The target is a carrier domain-containing protein from Pyrobaculum.

Target sequence: MSVDIRVLAKLVASKVGEEPVDLDKILESIGVEMSWIDKITLVQNMEDIEAVYHAVSGKILIRRINH

Starting nanobody, numbered sequentially along the chain: QVQLVESGGGLVQAGGSLRLSCAASGLTSYGSAMAWFRRAPGKEREFVAAIRRGSGETYYADSVKGRFTISRDHAKNTVSLQMNSLRPEDTAVYYCAAVRVFIEDSGFDPSNWDYWGQGTRVTVSA

In silico complex, binder last:
Amino acid sequence: MSVDIRVLAKLVASKVGEEPVDLDKILESIGVEMSWIDKITLVQNMEDIEAVYHAVSGKILIRRINH
Amino acid sequence: QVQLVESGGGLVQAGGSLRLSCAASGLTSYGSAMAWFRRAPGKEREFVAAIRRGSGETYYADSVKGRFTISRDHAKNTVSLQMNSLRPEDTAVYYCAAVRVFIEDSGFDPSNWDYWGQGTRVTVSA
């Protein structure tokens, strides 16, 4: 069942450190499947996260923005 | 709800310097990169410089390398462009831009950037 996108974004972001990680690996680890569009929406709801799309691999890599 | 507000433009003599600032509010706290673009009269917008908000990696157009420096403020909500050794051909309206998901390898086309400021005018007199 769907979860509030903001709650899910906080959960996913809590698992992200300074090293880039494949968003799909995190989603898989918590048992969540998402369309590409939903992944973009999820990332847009993450505070202090850098998201980079690698066109060659087709992956979205995320990492925490440190201040 | 994202707002980008540029400041620091003005009139300066060739060889001089200016520092532009861009204050960001709203969804830019979620953004992955910020950039400066410029548009000279009668021309299309062109990329000037960008900085990734996570890694801090910087990117520059060949025409400004060594003269311009992009940096981010301690508060992460402000990006600056230090412009040194200015030339008359640097005359343009300078725009701050931001993007939520940065596209590595080809992200510098203006159409790839989600949010834009209204611009600040820089005039470099001969």

Every structure and binding effect described here is a computational prediction, not a measurement.

## Design 1: S32G

The binder's Ser32, in CDR1, rests against the target's Glu50 and hydrogen bonds to the backbone of its Ala51. Introduce S32G and the predicted result is a decline in binding. The variant cannot be placed reliably on the target. Glycine has no hydroxyl and makes a loop more flexible, and either change could account for the loss.

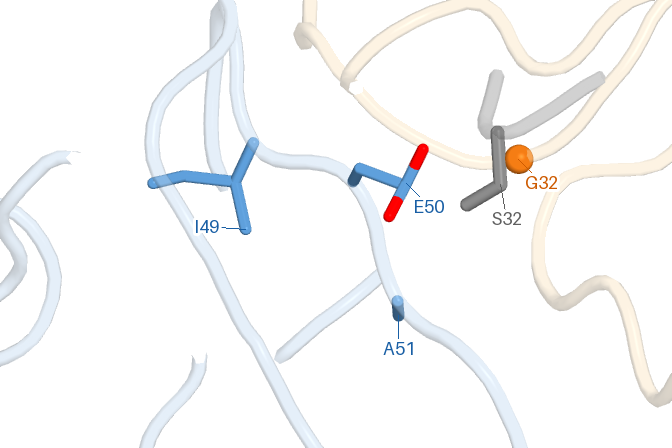
S32G laid onto the earlier design's pose, with the old side chain in gray, the new residue in orange and target Ile49, Glu50 and Ala51 in blue. Dashes in these pictures mark polar contacts in a single prediction; a bond that most other predictions lack is treated as absent in the text.

## Design 2: S55F

In CDR2, the binder's Ser55 hydrogen bonds through its backbone to target Glu50. With S55F, the binder is predicted to hold the target more loosely, and its position becomes uncertain. A bulky ring may disturb the turn that presents this backbone to the glutamate. The starting sequence remains the best design so far.

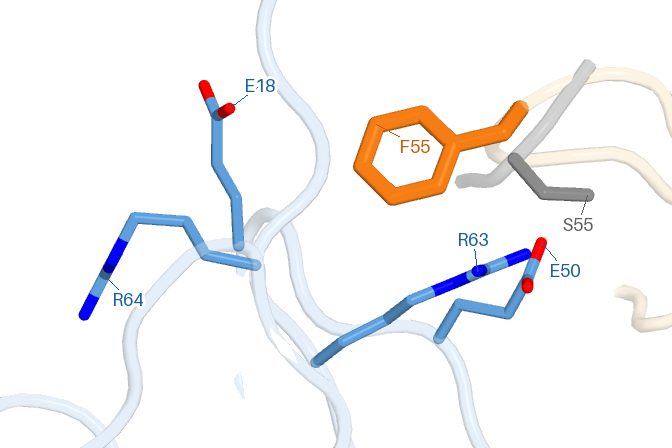
S55F, with target Glu18, Glu50, Arg63 and Arg64.

## Design 3: I103F

Here I103F is examined, at a CDR3 position where isoleucine only grazes target Tyr53. Predicted binding is enhanced. Phe103 lies against both Trp36 and Tyr53 of the target, and the binder's Asp105 gains a contact with target Ala55. The longer, flat side chain probably reaches an aromatic surface that isoleucine cannot cover. I103F is carried forward.

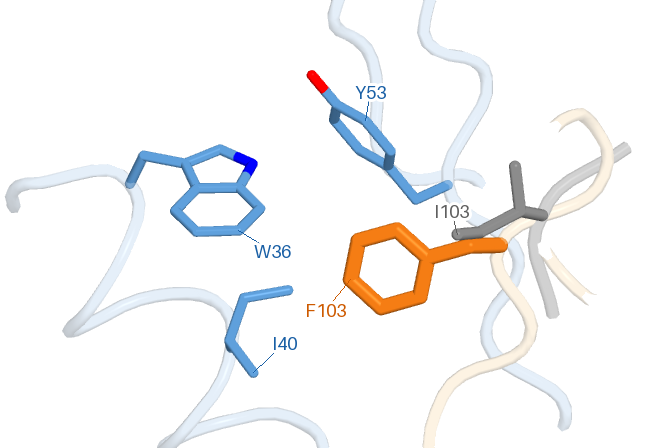
I103F, with target Trp36, Ile40 and Tyr53.

## Design 4: G54A

The backbone of Gly54, in the binder's CDR2, forms another hydrogen bond to target Glu50. The binder bearing G54A is predicted to engage the target less tightly than the best design so far, and no dependable bound arrangement emerges. Glycine fits tight spaces and unusual backbone angles, so even an added methyl group may crowd or strain this turn.

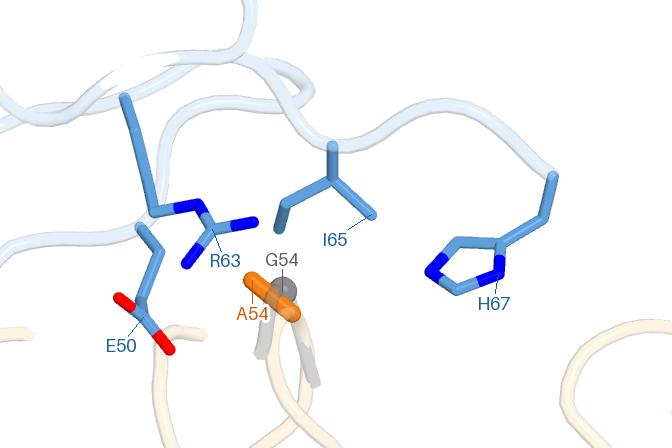
G54A, with target Glu50, Arg63, Ile65 and His67.

## Design 5: R100P

The binder's Arg100, in CDR3, leans on Gln44 in a target helix. Introducing R100P brings a decline in computed binding and leaves the geometry of the complex unresolved. Proline lacks arginine's reach and restricts the backbone, so it may both give up the Gln44 contact and misdirect the loop that follows.

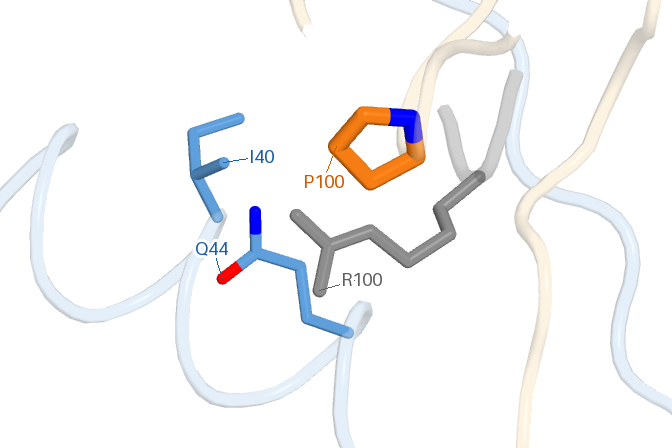
R100P, with target Ile40 and Gln44.

## Design 6: R53W

Arg53 of the binder's CDR2 lies against target Ile65. With R53W, the modelled binding is much looser, and there is no trustworthy placement from which to read new contacts. Although tryptophan is a plausible partner for isoleucine, its rigid rings may not fit where arginine's slender chain can touch a nonpolar surface while keeping its charge in water.

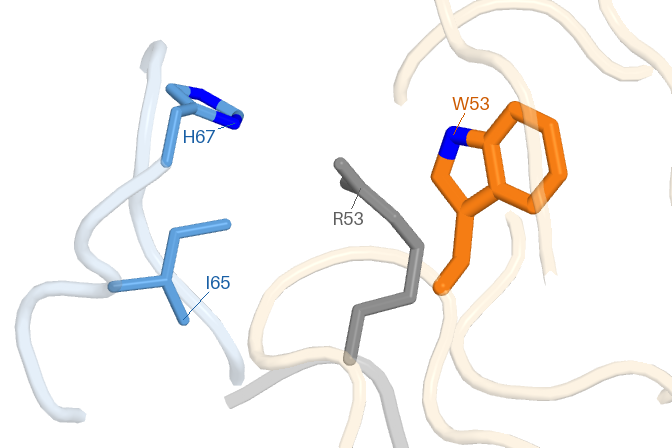
R53W, with target Ile65 and His67.

## Design 7: R52Y

Here R52Y replaces a CDR2 arginine that both presses against target Glu50 and forms a salt bridge with it. Predicted binding is greatly diminished, with no clear binding mode. Tyrosine can donate a hydrogen bond but offers the carboxylate no positive charge, which makes the lost salt bridge a likely cause.

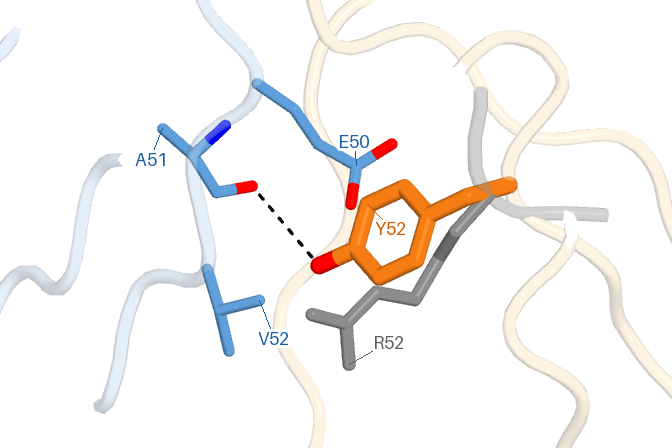
R52Y, with target Glu50, Ala51 and Val52.

## Design 8: F103P

The binder's Phe103 sits against target Trp36 and Tyr53. The binder bearing F103P is expected to engage the target far less tightly than the best design so far, and its docking is uncertain. Proline removes the aromatic ring and may also distort the binder's flanking Phe102 and Glu104, whose backbones pair with a target strand.

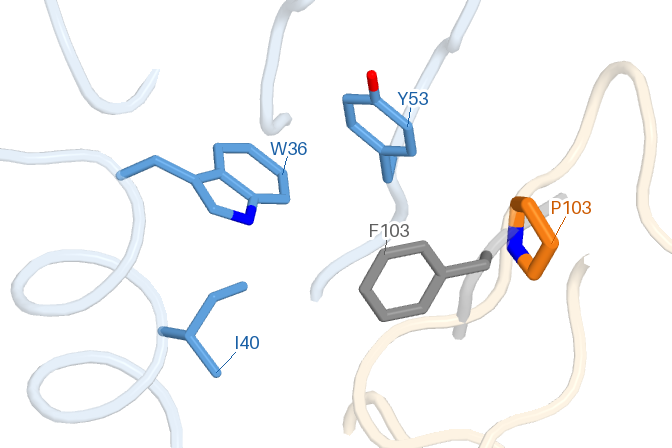
F103P, with target Trp36, Ile40 and Tyr53.

## Design 9: E104R

Glu104, in the binder's CDR3, shares a backbone hydrogen bond with target Tyr53 and also hydrogen bonds to target His54. Introduce E104R and predicted binding falls steeply. No well-defined complex results. Arginine reverses the charge and exchanges a hydrogen bond acceptor for a longer donor, which probably suits the histidine poorly.

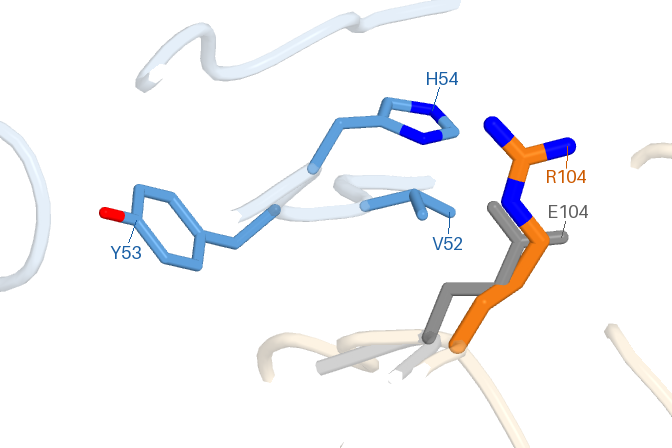
E104R laid onto the earlier design's pose, with target Val52, Tyr53 and His54.

## Design 10: G54W

G54W puts the largest side chain on the CDR2 glycine whose backbone bonds to target Glu50. This binder is predicted to bind much more loosely and has no settled position on the target. The loss exceeds that with alanine, as might be expected if the turn has little room or needs glycine's backbone freedom.

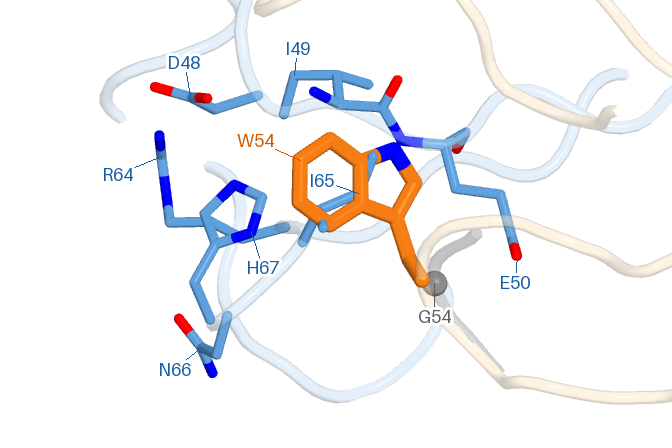
G54W laid onto the earlier design's pose, with target residues including Asp48, Glu50, Ile65 and His67.

## Design 11: G54S

Here G54S is examined, placing a small polar group at the same backbone contact with target Glu50. Computed binding is sharply diminished, and the binder again cannot be positioned with confidence. Since alanine, tryptophan and serine all do worse despite their different sizes and polarities, the turn probably depends on having no side chain here.

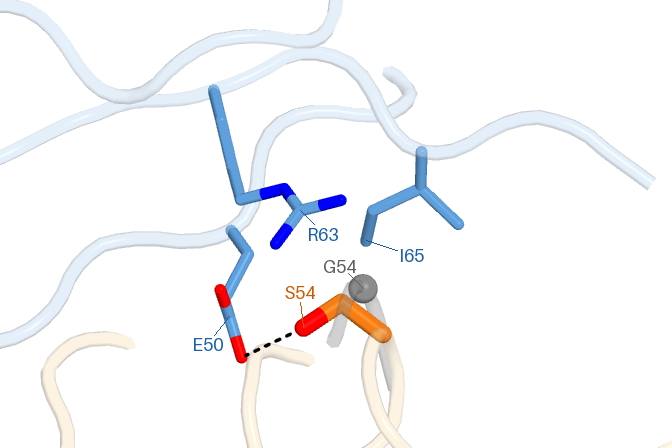
G54S, with target Glu50, Arg63 and Ile65.

## Design 12: E104N

E104N places a neutral amide where the binder's glutamate bonds to target His54 and to the backbone of target Tyr53. This binder is predicted to engage the target far less tightly than the best design so far, and its contacts cannot be assigned. Charge reversal is therefore not needed for a large loss. Both replacements at this position suggest that glutamate's negative charge, its particular reach, or both matter.

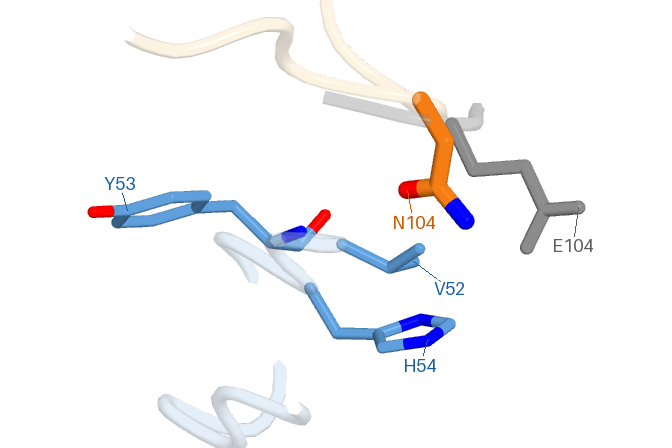
E104N, with target Val52, Tyr53 and His54.

## Design 13: F102V

The binder's Phe102 pairs its backbone with those of target Ala51 and Tyr53 and rests on Val52 between them. Introducing F102V gives a large predicted decline in binding, without a reliable model of the complex. Valine is well suited to strands and can make the same backbone bonds, so the missing ring is the likelier cause, whether it serves to cover Val52 or to support CDR3.

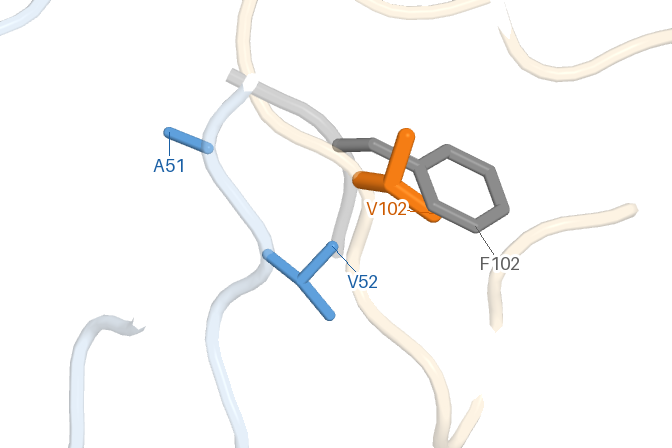
F102V, with target Ala51 and Val52.

## Design 14: F103V

F103V exchanges the binder ring that meets target Trp36 and Tyr53 for a small branched group. The result is looser predicted binding. Val103 only brushes Tyr53 and no longer lies against Trp36. Elsewhere, binder Arg52 loses its packing against target Glu50, as does binder Asp105 against target Ala55. Like the original isoleucine, valine seems too short for this patch, despite being hydrophobic.

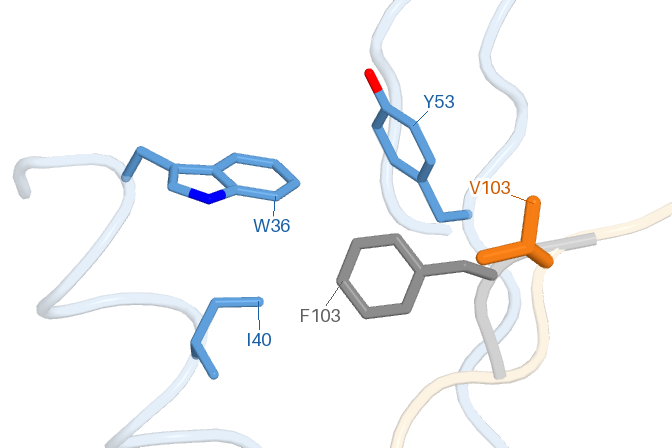
F103V, with target Trp36, Ile40 and Tyr53.

## Design 15: F108Y

Here F108Y adds a hydroxyl to a CDR3 residue with no consistent contact with the target. Modelled binding is enhanced. Tyr108 makes no lasting contact either, so the contacts do not explain the gain, although an effect on the loop's own conformation is possible. F108Y joins I103F in the best design so far.

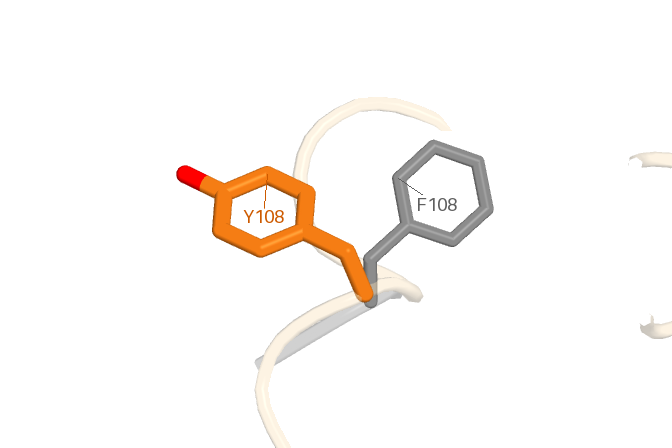
F108Y, with no target residue near enough to be drawn.

## Design 16: G31I

Gly31, in the binder's CDR1, makes only glancing contact with target Ile49 and Ile65. The binder bearing G31I is predicted to engage the target far more tightly than the best design so far. Ile31 itself merely skims Ile65, but binder Ser29 gains a hydrogen bond to target Glu47. The benefit may be indirect, with a branched residue limiting the loop's freedom and positioning its neighbors. G31I is also carried forward.

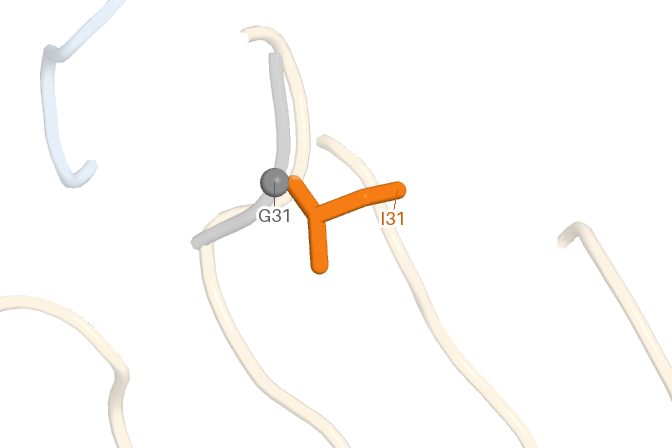
G31I, with no target residue near enough to be drawn.

## Design 17: F103Y

The binder's Phe103 still lies against target Trp36 and Tyr53. Introduce F103Y, which adds a hydroxyl at the tip of the ring, and predicted binding drops sharply. No convincing bound structure is obtained. The hydroxyl may clash with the target or be buried without a hydrogen bonding partner. Together with isoleucine, proline and valine, this result suggests a site that needs a ring with a nonpolar tip. Phe103 stays.

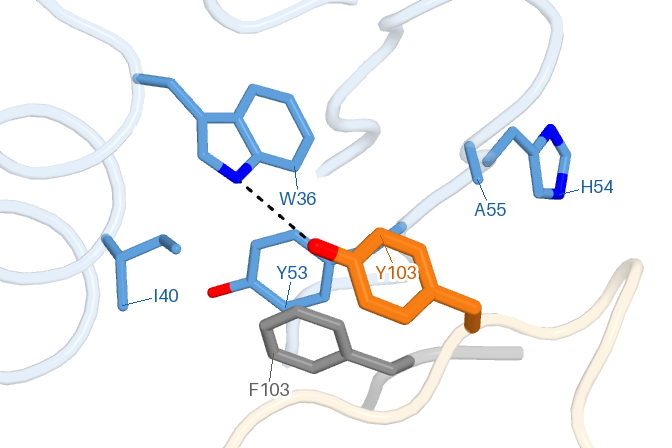
F103Y, with target Trp36, Ile40, Tyr53, His54 and Ala55.

## The final design and what the target favors

The best design overall is G31I+I103F+F108Y, which is predicted to bind far better than the starting nanobody and has a confidently modelled interface.

Final sequence: QVQLVESGGGLVQAGGSLRLSCAASGLTSYISAMAWFRRAPGKEREFVAAIRRGSGETYYADSVKGRFTISRDHAKNTVSLQMNSLRPEDTAVYYCAAVRVFFEDSGYDPSNWDYWGQGTRVTVSA

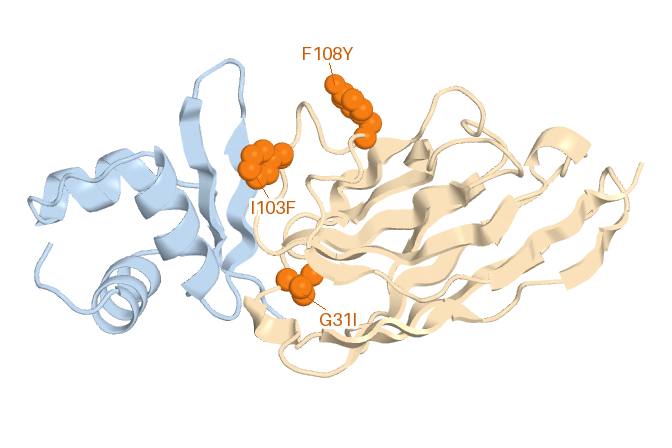
The whole final complex, with the target in pale blue, the binder in pale orange and the side chains that differ from the start as orange spheres.

The predictions favor a binder whose CDR3 runs along the target strand containing Ala51 and Tyr53, pairing with it through the backbones of binder residues 102 and 104. The preferred side chains are phenylalanine at 102 against target Val52, phenylalanine at 103 against target Trp36 and Tyr53, and glutamate at 104 for target His54. On either side, binder Arg100 meets target Gln44, and binder Asp105 bonds to the backbone of target Ala55 and Val56.

Target Glu50 is the second focus. It receives a salt bridge from binder Arg52, backbone hydrogen bonds from binder Gly54 and Ser55, and packing from binder Ser32. The predictions favor keeping all four, along with the flexible Arg53 beside target Ile65. They also favor isoleucine at binder position 31 and tyrosine at 108, although these touch the target little or not at all.

The replacements to avoid, by the same predictions, are those that add a side chain at binder position 54, put an aromatic ring at 52, 53 or 55, remove the serine at 32 or the acid at 104, or place proline at 100 or 103. Shrinking either Phe102 or Phe103 weakens predicted binding, and at 103 even one added hydroxyl is strongly disfavored.